# Side-chain replacements in an antibody Fv directed at a bacterial ABM domain

The target is an ABM domain-containing protein from the Terrabacteria group, and the sequence used may represent one domain of it.

Target sequence: MAIAIIADVPGQTKEGYEQTIRLLGDALKEAHGFIMHFSYPVEGGWHVVEVWESSRDAAEWFARHVHPNLPPDIKPERHVQELHTLIRR

The binder is a 233-residue antibody Fv comprising heavy (HC) and light (LC) variable domains.

Starting design: VH: EVQLQQSGAEIVRSGASVKLSCAASGFSSTVKGIHWVKQRPEQGLEWIGWIDIYYGLRAYAPKFQGKATMTADTSSNTAYLQLSRLTSEDTAVYFCNGFDFKEGPATLQYWGQGTTLTVSS VL: DVLMTQTPLSLPVSLGDQASISCRSSQSLSYEDGPGYLEWYLQKPGQSPKLLIYKASNRASGVPDRFSGSGSGTDFTLKISRVEAEDLGVYYCFQSYSDPYTFGGGTKLEIK

In silico complex, binder last:
């Protein structure tokens, strides 16, 4: 069953987020198990939601591509949310 | 070299809780993960879940939600498996398995020696 | 959950024989035409499991070349070209394609 990654990113800015997406967004579209990514600003940071086929594929992508490109003071707080239902076009 | 050292055997009464540990060393990456696997006597292997030691990201098999709680301590590179409300069904060997996200595919390559848990009535 | 069905449950052999173990999944373990997210493990009595094959066909470091994995989609096979005494034990397939990750029921390779 597909899963969601829910991330709160304290201290992240619009500019920092957009820079990360410019760097990684095209590669993310091609990542094994990737389904969907969306995000929005929140008080004091940024909130990111992703849907993946597998928690291990999401974690591997993050470790290989996102972690090395994060500023040292940005540490996302992530958790896996099991999905009951996924409806997609 | 990668090593996983698991805590010693436990004999615990039914209804109690227990916390098993898996100390990791020799990984080349800060970001590393630990799977937990259960094997009941004369039975096959069951995946409990996995946890990222650095970020704390964790996933559980549905069968173990509410039974198992995985935590980690980044400073000691140690993962923990807590089992609650123990019954005879929890009597098993519990293995930890580690993977390094930077080095090849994230497989169950590095295994701890296992911890035998016996739940007495 | 992805159901992993191994056959046979027990495989008696003589040393030097070929052995073949099958693993079938209830759904595809591949993204499009990519490799299957299937692993093979050997557990000897009283020991921890040891990785043999990952992504269906890749031998792990230190695994002898008499072990080979093949298959894709839902059907996977582990072959041992010439069984040695050290190969005896229980073989498990494992899928890491979709949560929750699941093991097959095991195949015991034992002397005839």
């Amino acid at each position: 069953m597909a899963i969601a990654i829910i991330a709160d990113v304290p201290g992240q800015t619009k500019e920092g987020y957009e820079q990360t997406i410019r760097l990684l967004g095209d590669a993310l579209k091609e990542a094994h198990g990737f389904i969907m990514h969306f995000s929005y600003p929140v008080e004091g940071g940024w909130h990111v939601v992703e849907v993946w086929e597998s928690s291990r594929d999401a974690a591997e992508w993050f470790a290989r591509h996102v972690h090395p490109n994060l500023p040292p003071d940005i540490k996302p707080e992530r958790h896996v949310q099991e999905l009951h239902t996924l409806i997609r076009r | 070299e990668v090593q996983l050292q698991q805590s010693g055997a436990e004999i615990v009464r039914s209804g109690a809780s227990v916390k098993l540990s898996c100390a990791a060393s020799g990984f080349s990456s800060t970001v590393k993960g630990i799977h937990w696997v259960k094997q009941r006597p004369e039975q096959g292997l069951e995946w409990i879940g996995w946890i990222d030691i650095y970020y704390g990201l964790r996933a559980y098999a549905p069968k173990f939600q509410g039974k198992a709680t995985m935590t980690a301590d980044t400073s000691s590179n140690t993962a923990y498996l807590q089992l609650s409300r123990l019954t005879s069904e929890d009597t098993a060997v519990y293995f930890c398995n580690g993977f390094d996200f930077k080095e090849g595919p994230a497989t169950l390559q590095y295994w701890g020696q296992g911890t035998t848990l016996t739940v007495s009535s | 959950d992805v159901l992993m069905t191994q056959t046979p449950l027990s495989l008696p052999v003589s040393l030097g024989d070929q052995a073949s173990i099958s693993c079938r999944s209830s759904q595809s373990l591949s993204y499009e035409d990519g490799p299957g997210y299937l692993e093979w493990y050997l557990q000897k009595p009283g020991q921890s499991p040891k990785l043999l094959i990952y992504k269906a066909s890749n031998r792990a470091s230190g695994v002898p070349d008499r072990f080979s994995g093949s298959g894709s989609g839902t059907d996977f096979t582990l072959k041992i070209s010439r069984v040695e005494a050290e190969d005896l034990g229980v073989y498990y397939c494992f899928q890491s394609y979709s949560d929750p990750y699941t093991f097959g029921g095991g195949t015991k390779l034992e002397i005839k």

Numbering runs sequentially along each chain rather than following an antibody scheme. Binder residues carry HC or LC, and unprefixed residues belong to the target.

The site centers on a helical stretch from S55 to H67. It also includes strand residues I3, R78, V80 and E82, and loop residues M1, H32, G33, E53, S54, L70, K75 and P76. All structures here are predicted, and every outcome is computed from the modelled interface rather than measured. Each variant is made from, and compared with, the best design so far, which is initially the starting design.

## HC W50I

Replacing HC W50 with isoleucine gives a variant that ranks far worse. This CDR-H2 tryptophan lies against S55 and A59 and hydrogen-bonds to S55, whereas the variant has no reliable predicted pose. Isoleucine offers neither a broad ring nor a side-chain donor, so both the packing and the bond may matter.

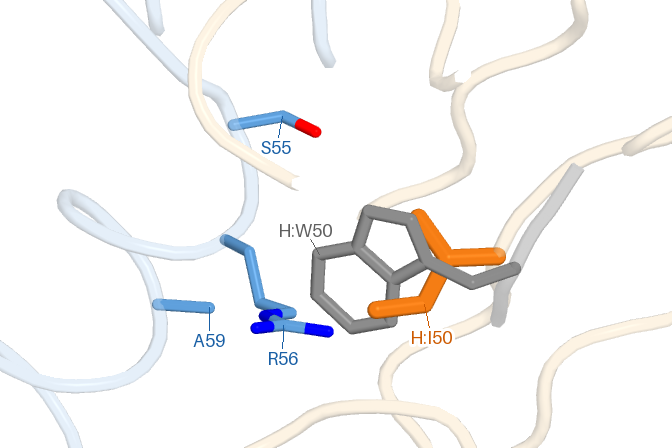
HC W50I near S55, R56 and A59, overlaid on the earlier design's pose, with the old side chain gray, the new one orange and target residues blue. These views use one predicted model apiece and draw its polar contacts as dashes; a bond that most other predictions lack is treated as absent in the text.

## HC L57F and LC Y101F

With HC L57F and LC Y101F together, the design ranks far worse. HC L57 in CDR-H2 rests on I5, R78, H79 and V80. LC Y101 in CDR-L3 contacts S54 and R56 and hydrogen-bonds to S55 and the R56 backbone. The variant cannot be placed with confidence. Crowding by the new HC ring or loss of the LC hydroxyl could be responsible, and this pair alone cannot distinguish them.

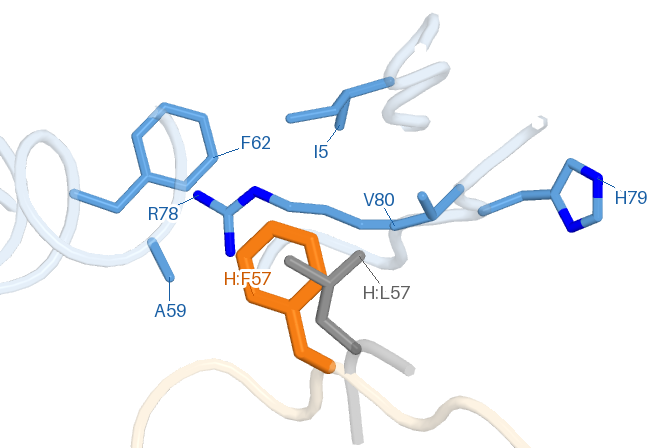
HC L57F with I5, A59, F62, R78, H79 and V80.

## HC L108E and LC D99H

The combination of HC L108E and LC D99H ranks far worse. HC L108 in CDR-H3 has no consistent target contact. LC D99 in CDR-L3, however, pairs its backbone with that of M1, touches I3 and S55, and hydrogen-bonds to both the side chain and backbone of S55. No dependable pose remains. Histidine may fit this polar network poorly, although the new HC charge could also disturb its own loop.

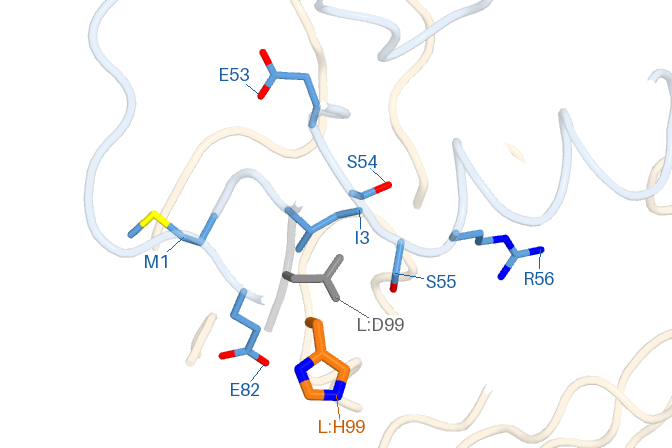
LC D99H with M1, I3, E53, S54, S55, R56 and E82.

## HC V31P and LC Y37R

HC V31P with LC Y37R ranks about the same and is not kept. In CDR-H1, proline preserves the valine's packing against A63 and H67. In CDR-L1, the tyrosine only grazes H32 and D57, while arginine hydrogen-bonds to H32 and forms a salt bridge with D57. HC A106 also gains contact with E60. These additions bring no net benefit, and the contacts do not show why.

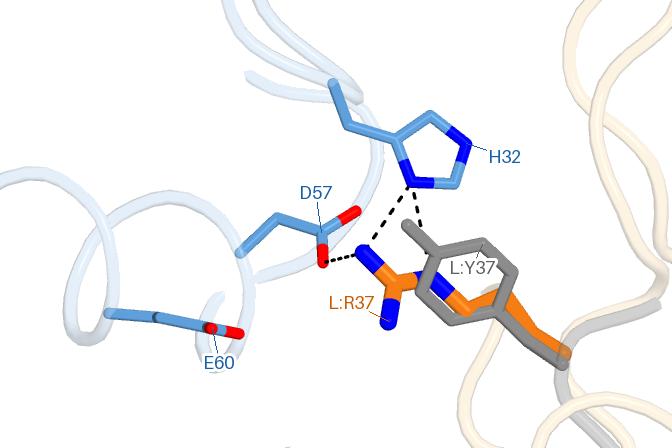
LC Y37R with H32, D57 and E60.

## HC P105H and LC S96R

Introducing HC P105H and LC S96R makes the design rank far worse. HC P105 in CDR-H3 only brushes E60, and LC S96 in CDR-L3 hydrogen-bonds to R56. The predicted placement becomes uncertain. An arginine beside R56 could cause repulsion and crowding, while removing the proline could loosen CDR-H3.

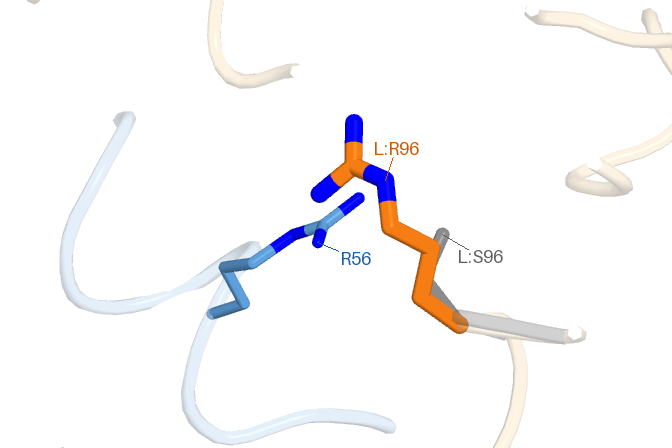
LC S96R near R56, overlaid on the earlier design's pose.

## HC E103S

The HC E103S variant ranks better and becomes the best design so far. Neither glutamate nor serine at this CDR-H3 position contacts the target consistently, although LC S96 now packs against R56. The contacts do not readily explain the gain. Removing a negative charge may help the loop settle near a helix bearing D57 and E60.

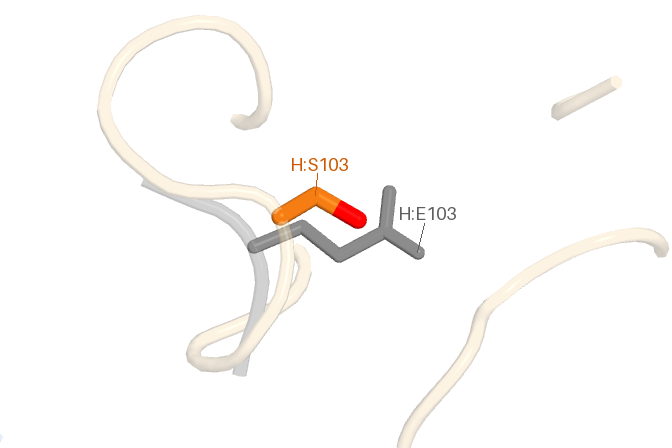
HC E103S, with no target residue close enough to be drawn.

## HC V31L and LC D99Q

Pairing HC V31L with LC D99Q yields a design that ranks far worse. The valine contacts A63 and H67, the aspartate engages M1, I3 and S55, and the variant has no trustworthy pose. Glutamine can form hydrogen bonds but is longer and uncharged, so it may miss the geometry that aspartate achieves at S55. Crowding by the larger leucine is also possible.

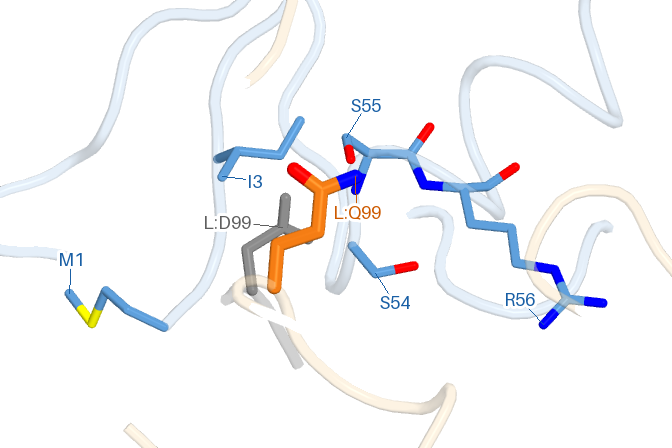
LC D99Q near M1, I3, S54, S55 and R56, overlaid on the earlier design's pose.

## HC L57V and LC Y101F

Together, HC L57V and LC Y101F rank better, and both are carried forward with HC E103S. The valine retains contact with R78 but gives up I5, H79 and V80. The phenylalanine still lies against R56, without the S54 contact or the tyrosine's hydrogen bonds. A smaller set of contacts does not itself explain the improvement, and neither replacement can be credited alone.

The LC hydroxyl is evidently dispensable here. This points to the bulk of HC L57F as the likelier problem in the earlier pair, although that variant also lacked HC E103S.

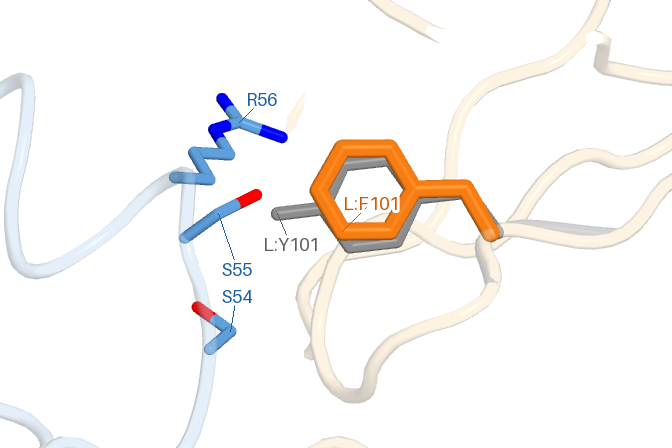
LC Y101F with S54, S55 and R56.

## LC Y31F and LC Y97L

The ranking is essentially unchanged by LC Y31F with LC Y97L, and neither is retained. At LC position 31 in CDR-L1, phenylalanine keeps the packing on H32 and G33, loses the contact and hydrogen bond with D57, and reaches E53. At LC position 97 in CDR-L3, leucine skims E53 and S54 much as tyrosine does, and also grazes H32. Neither hydroxyl appears essential.

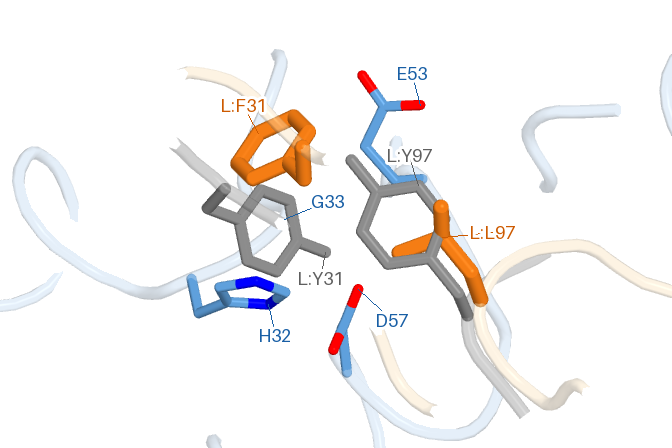
LC Y31F and LC Y97L with H32, G33, E53 and D57.

## LC S98K and LC D99S

The variant carrying LC S98K and LC D99S ranks far worse. These CDR-L3 neighbors hold the target's N terminus, with LC S98 hydrogen-bonding to the M1 backbone and LC D99 linking M1 to S55. After replacement, the prediction settles on no convincing arrangement. Serine may be unable to reproduce the carboxylate's bonds, and lysine may be unwelcome near the N-terminal amino group.

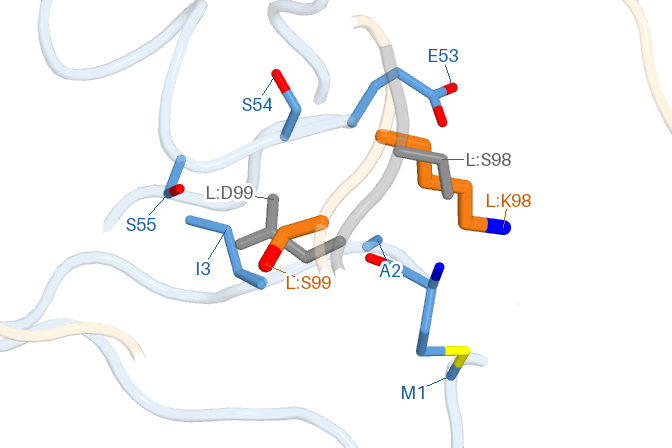
LC S98K and LC D99S near M1, A2, I3, E53, S54 and S55, overlaid on the earlier design's pose.

## LC S98W

On its own, LC S98W ranks worse. Tryptophan packs against M1 in place of the serine's hydrogen bond to that residue's backbone. Elsewhere, LC Y37 gains contact with H32 and LC Y97 bonds to E53, but LC Y31 loses its G33 contact and D57 bond, and HC Q65 loses its bond to E82. The large ring seems to shift the interface without compensating for the lost polar contacts.

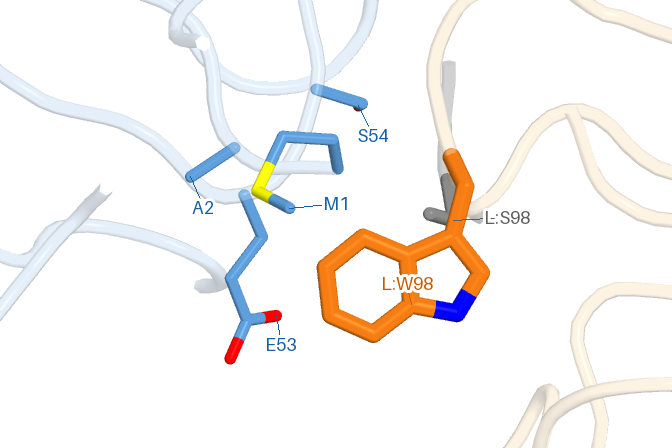
LC S98W with M1, A2, E53 and S54.

## HC F101L and HC S103W

When HC F101L accompanies HC S103W, the design ranks far worse. In CDR-H3, HC F101 covers A59, E60 and A63, while HC S103 only just reaches R64. The variant's position on the target is unresolved. The small alanines leave a helix surface that plausibly suits a flat ring better than leucine, but the added tryptophan could equally obstruct the loop.

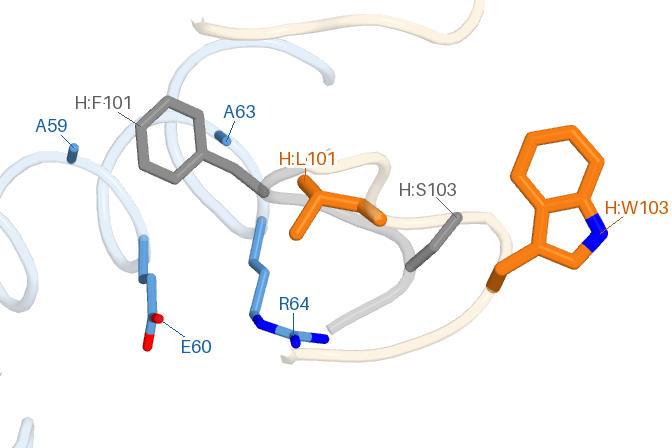
HC F101L and HC S103W near A59, E60, A63 and R64, overlaid on the earlier design's pose.

## HC Y55P and LC E39W

HC Y55P combined with LC E39W ranks far worse. HC Y55 in CDR-H2 sits against F62, H67 and K75 and hydrogen-bonds to H67, whereas LC E39 in CDR-L1 makes no persistent target contact. No well-supported pose emerges. Proline removes the ring and hydroxyl and constrains the backbone, while tryptophan may disrupt packing within the Fv.

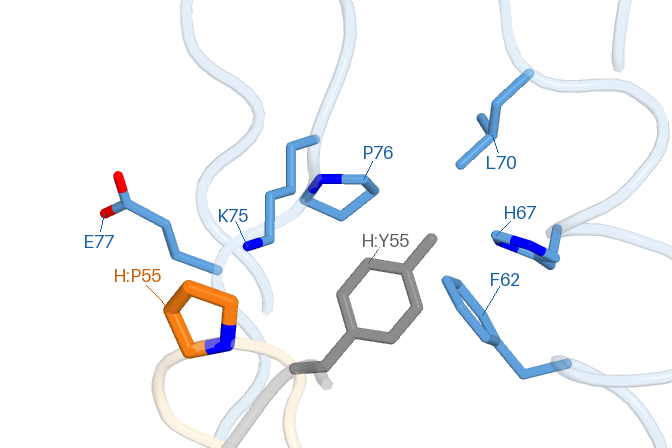
HC Y55P near F62, H67, L70, K75, P76 and E77, overlaid on the earlier design's pose.

## LC S96R

As a single replacement, LC S96R ranks far worse. The serine hydrogen-bonds to R56, and with arginine the complex cannot be modelled confidently. This replacement is therefore sufficient to cause such a drop without HC P105H. A long, positive side chain probably conflicts with R56 in both size and charge.

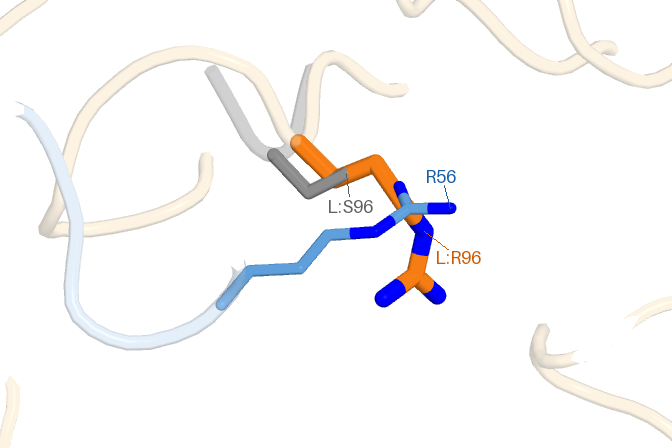
LC S96R beside R56, overlaid on the earlier design's pose.

## HC Y55E and LC S96V

A variant with HC Y55E and LC S96V ranks far worse. Glutamate keeps the F62 contact and H67 hydrogen bond but no longer packs on H67 or K75. Valine touches R56 but cannot hydrogen-bond to it. HC V31 also loses A63 and H67, and HC Y54 loses K75, while HC P62 gains E82. Preserving the H67 bond is thus not enough in this pair. The tyrosine ring may support the surrounding packing, though the lost serine bond could contribute.

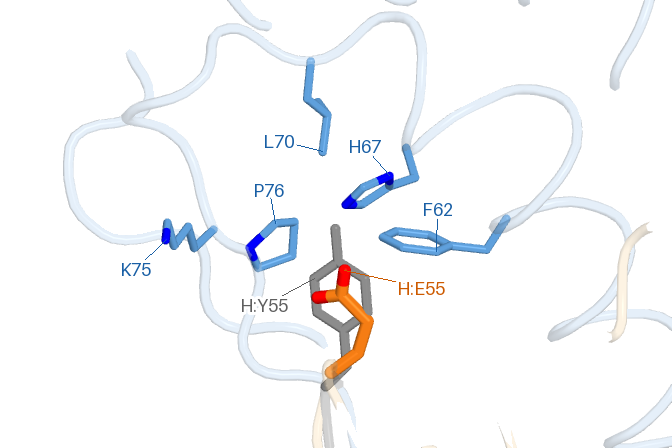
HC Y55E with F62, H67, L70, K75 and P76.

## HC Y54L

Changing HC Y54 to leucine ranks worse. In the best design so far, this CDR-H2 tyrosine rests against K75, whereas leucine makes only glancing contact with H67 and K75. A backbone hydrogen bond from HC K102 to R64 also disappears. The longer, flatter tyrosine probably covers the lysine's aliphatic chain more effectively.

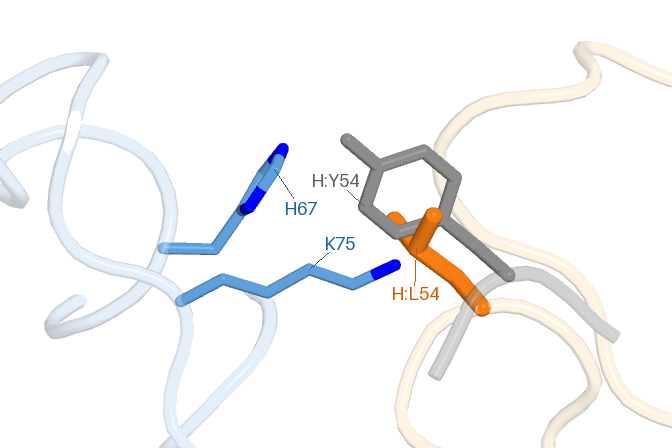
HC Y54L with H67 and K75.

## HC Y55S and HC A59W

HC Y55S together with HC A59W ranks far worse. Within CDR-H2, HC Y55 engages F62, H67 and K75, and HC A59 sits against V80. The variant lacks a credible docked pose. Serine keeps a hydroxyl but has neither the reach nor the surface of tyrosine, and tryptophan may be too large beside V80. Their effects cannot be separated.

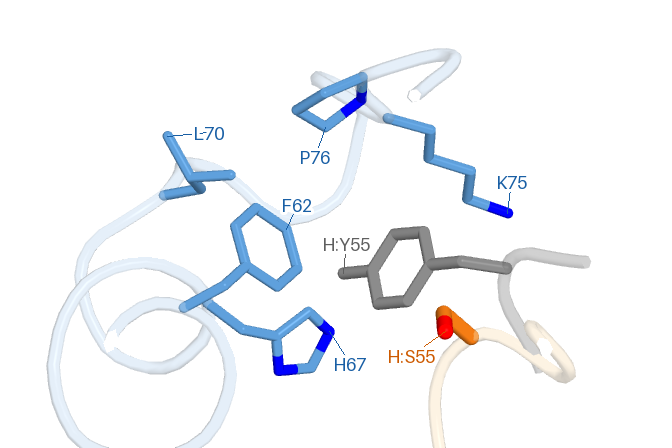
HC Y55S with F62, H67, L70, K75 and P76.

## HC F99M and LC Y97R

With HC F99M and LC Y97R, the variant ranks better, and both replacements are kept. In CDR-H3, methionine packs against R56, where phenylalanine has no stable target contact. In CDR-L3, arginine turns a marginal approach to E53 and S54 into packing and a salt bridge with E53. HC Y54 gains contact with H67 and HC A106 gains a backbone bond to R56, while the HC K102 bond to R64 is lost. Flexible packing and charge complementarity are both plausible contributors, but neither is tested alone.

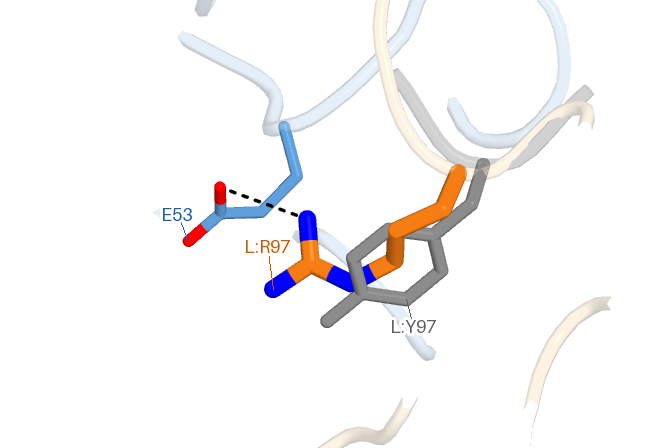
LC Y97R with E53.

## The final design and the target's preferences

The best design overall carries HC L57V, HC F99M, HC E103S, LC Y97R and LC Y101F. It ranks far better than the starting design, and its predicted interface is moderately confident.

Final design: VH: EVQLQQSGAEIVRSGASVKLSCAASGFSSTVKGIHWVKQRPEQGLEWIGWIDIYYGVRAYAPKFQGKATMTADTSSNTAYLQLSRLTSEDTAVYFCNGMDFKSGPATLQYWGQGTTLTVSS VL: DVLMTQTPLSLPVSLGDQASISCRSSQSLSYEDGPGYLEWYLQKPGQSPKLLIYKASNRASGVPDRFSGSGSGTDFTLKISRVEAEDLGVYYCFQSRSDPFTFGGGTKLEIK

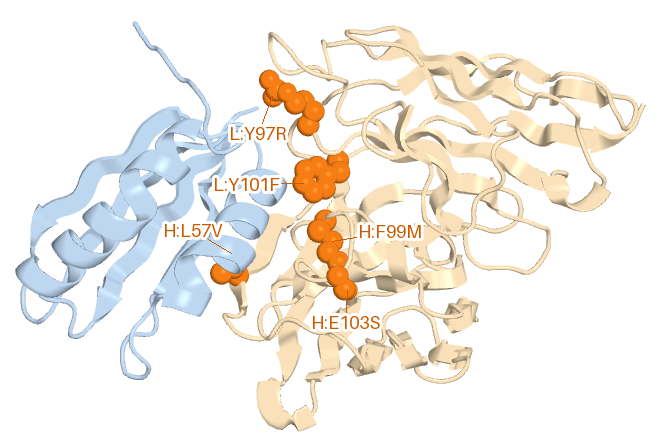
The whole final complex, with the target pale blue, the binder pale orange and side chains that differ from the start shown as orange spheres.

The predictions favor aromatic side chains along the helix and adjoining loop: HC W50 at S55 and A59, HC Y54 at H67 and K75, and HC Y55 at F62, H67 and K75. HC F101 covers A59, E60 and A63. Single replacements support the first two positions, while the evidence for HC Y55 and HC F101 comes from paired changes. Compact side chains suit HC position 31 against A63 and H67, and HC position 57 against R78.

Around M1 and S55, the predictions favor the short polar pair LC S98 and LC D99, although the aspartate is never replaced alone. R56 is enclosed by packing from HC M99 and LC F101, hydrogen bonds from LC S96 and the HC A106 backbone, and a salt bridge from LC E39. Positive charge appears well placed at LC position 97, facing E53.

The models disfavor arginine at LC position 96, tryptophan at LC position 98 and aliphatic replacements of the HC W50 and HC Y54 rings. Extra bulk at HC position 57 is probably also best avoided. The hydroxyls of LC Y31 and LC Y101 appear optional, and added contacts alone do not ensure stronger predicted binding.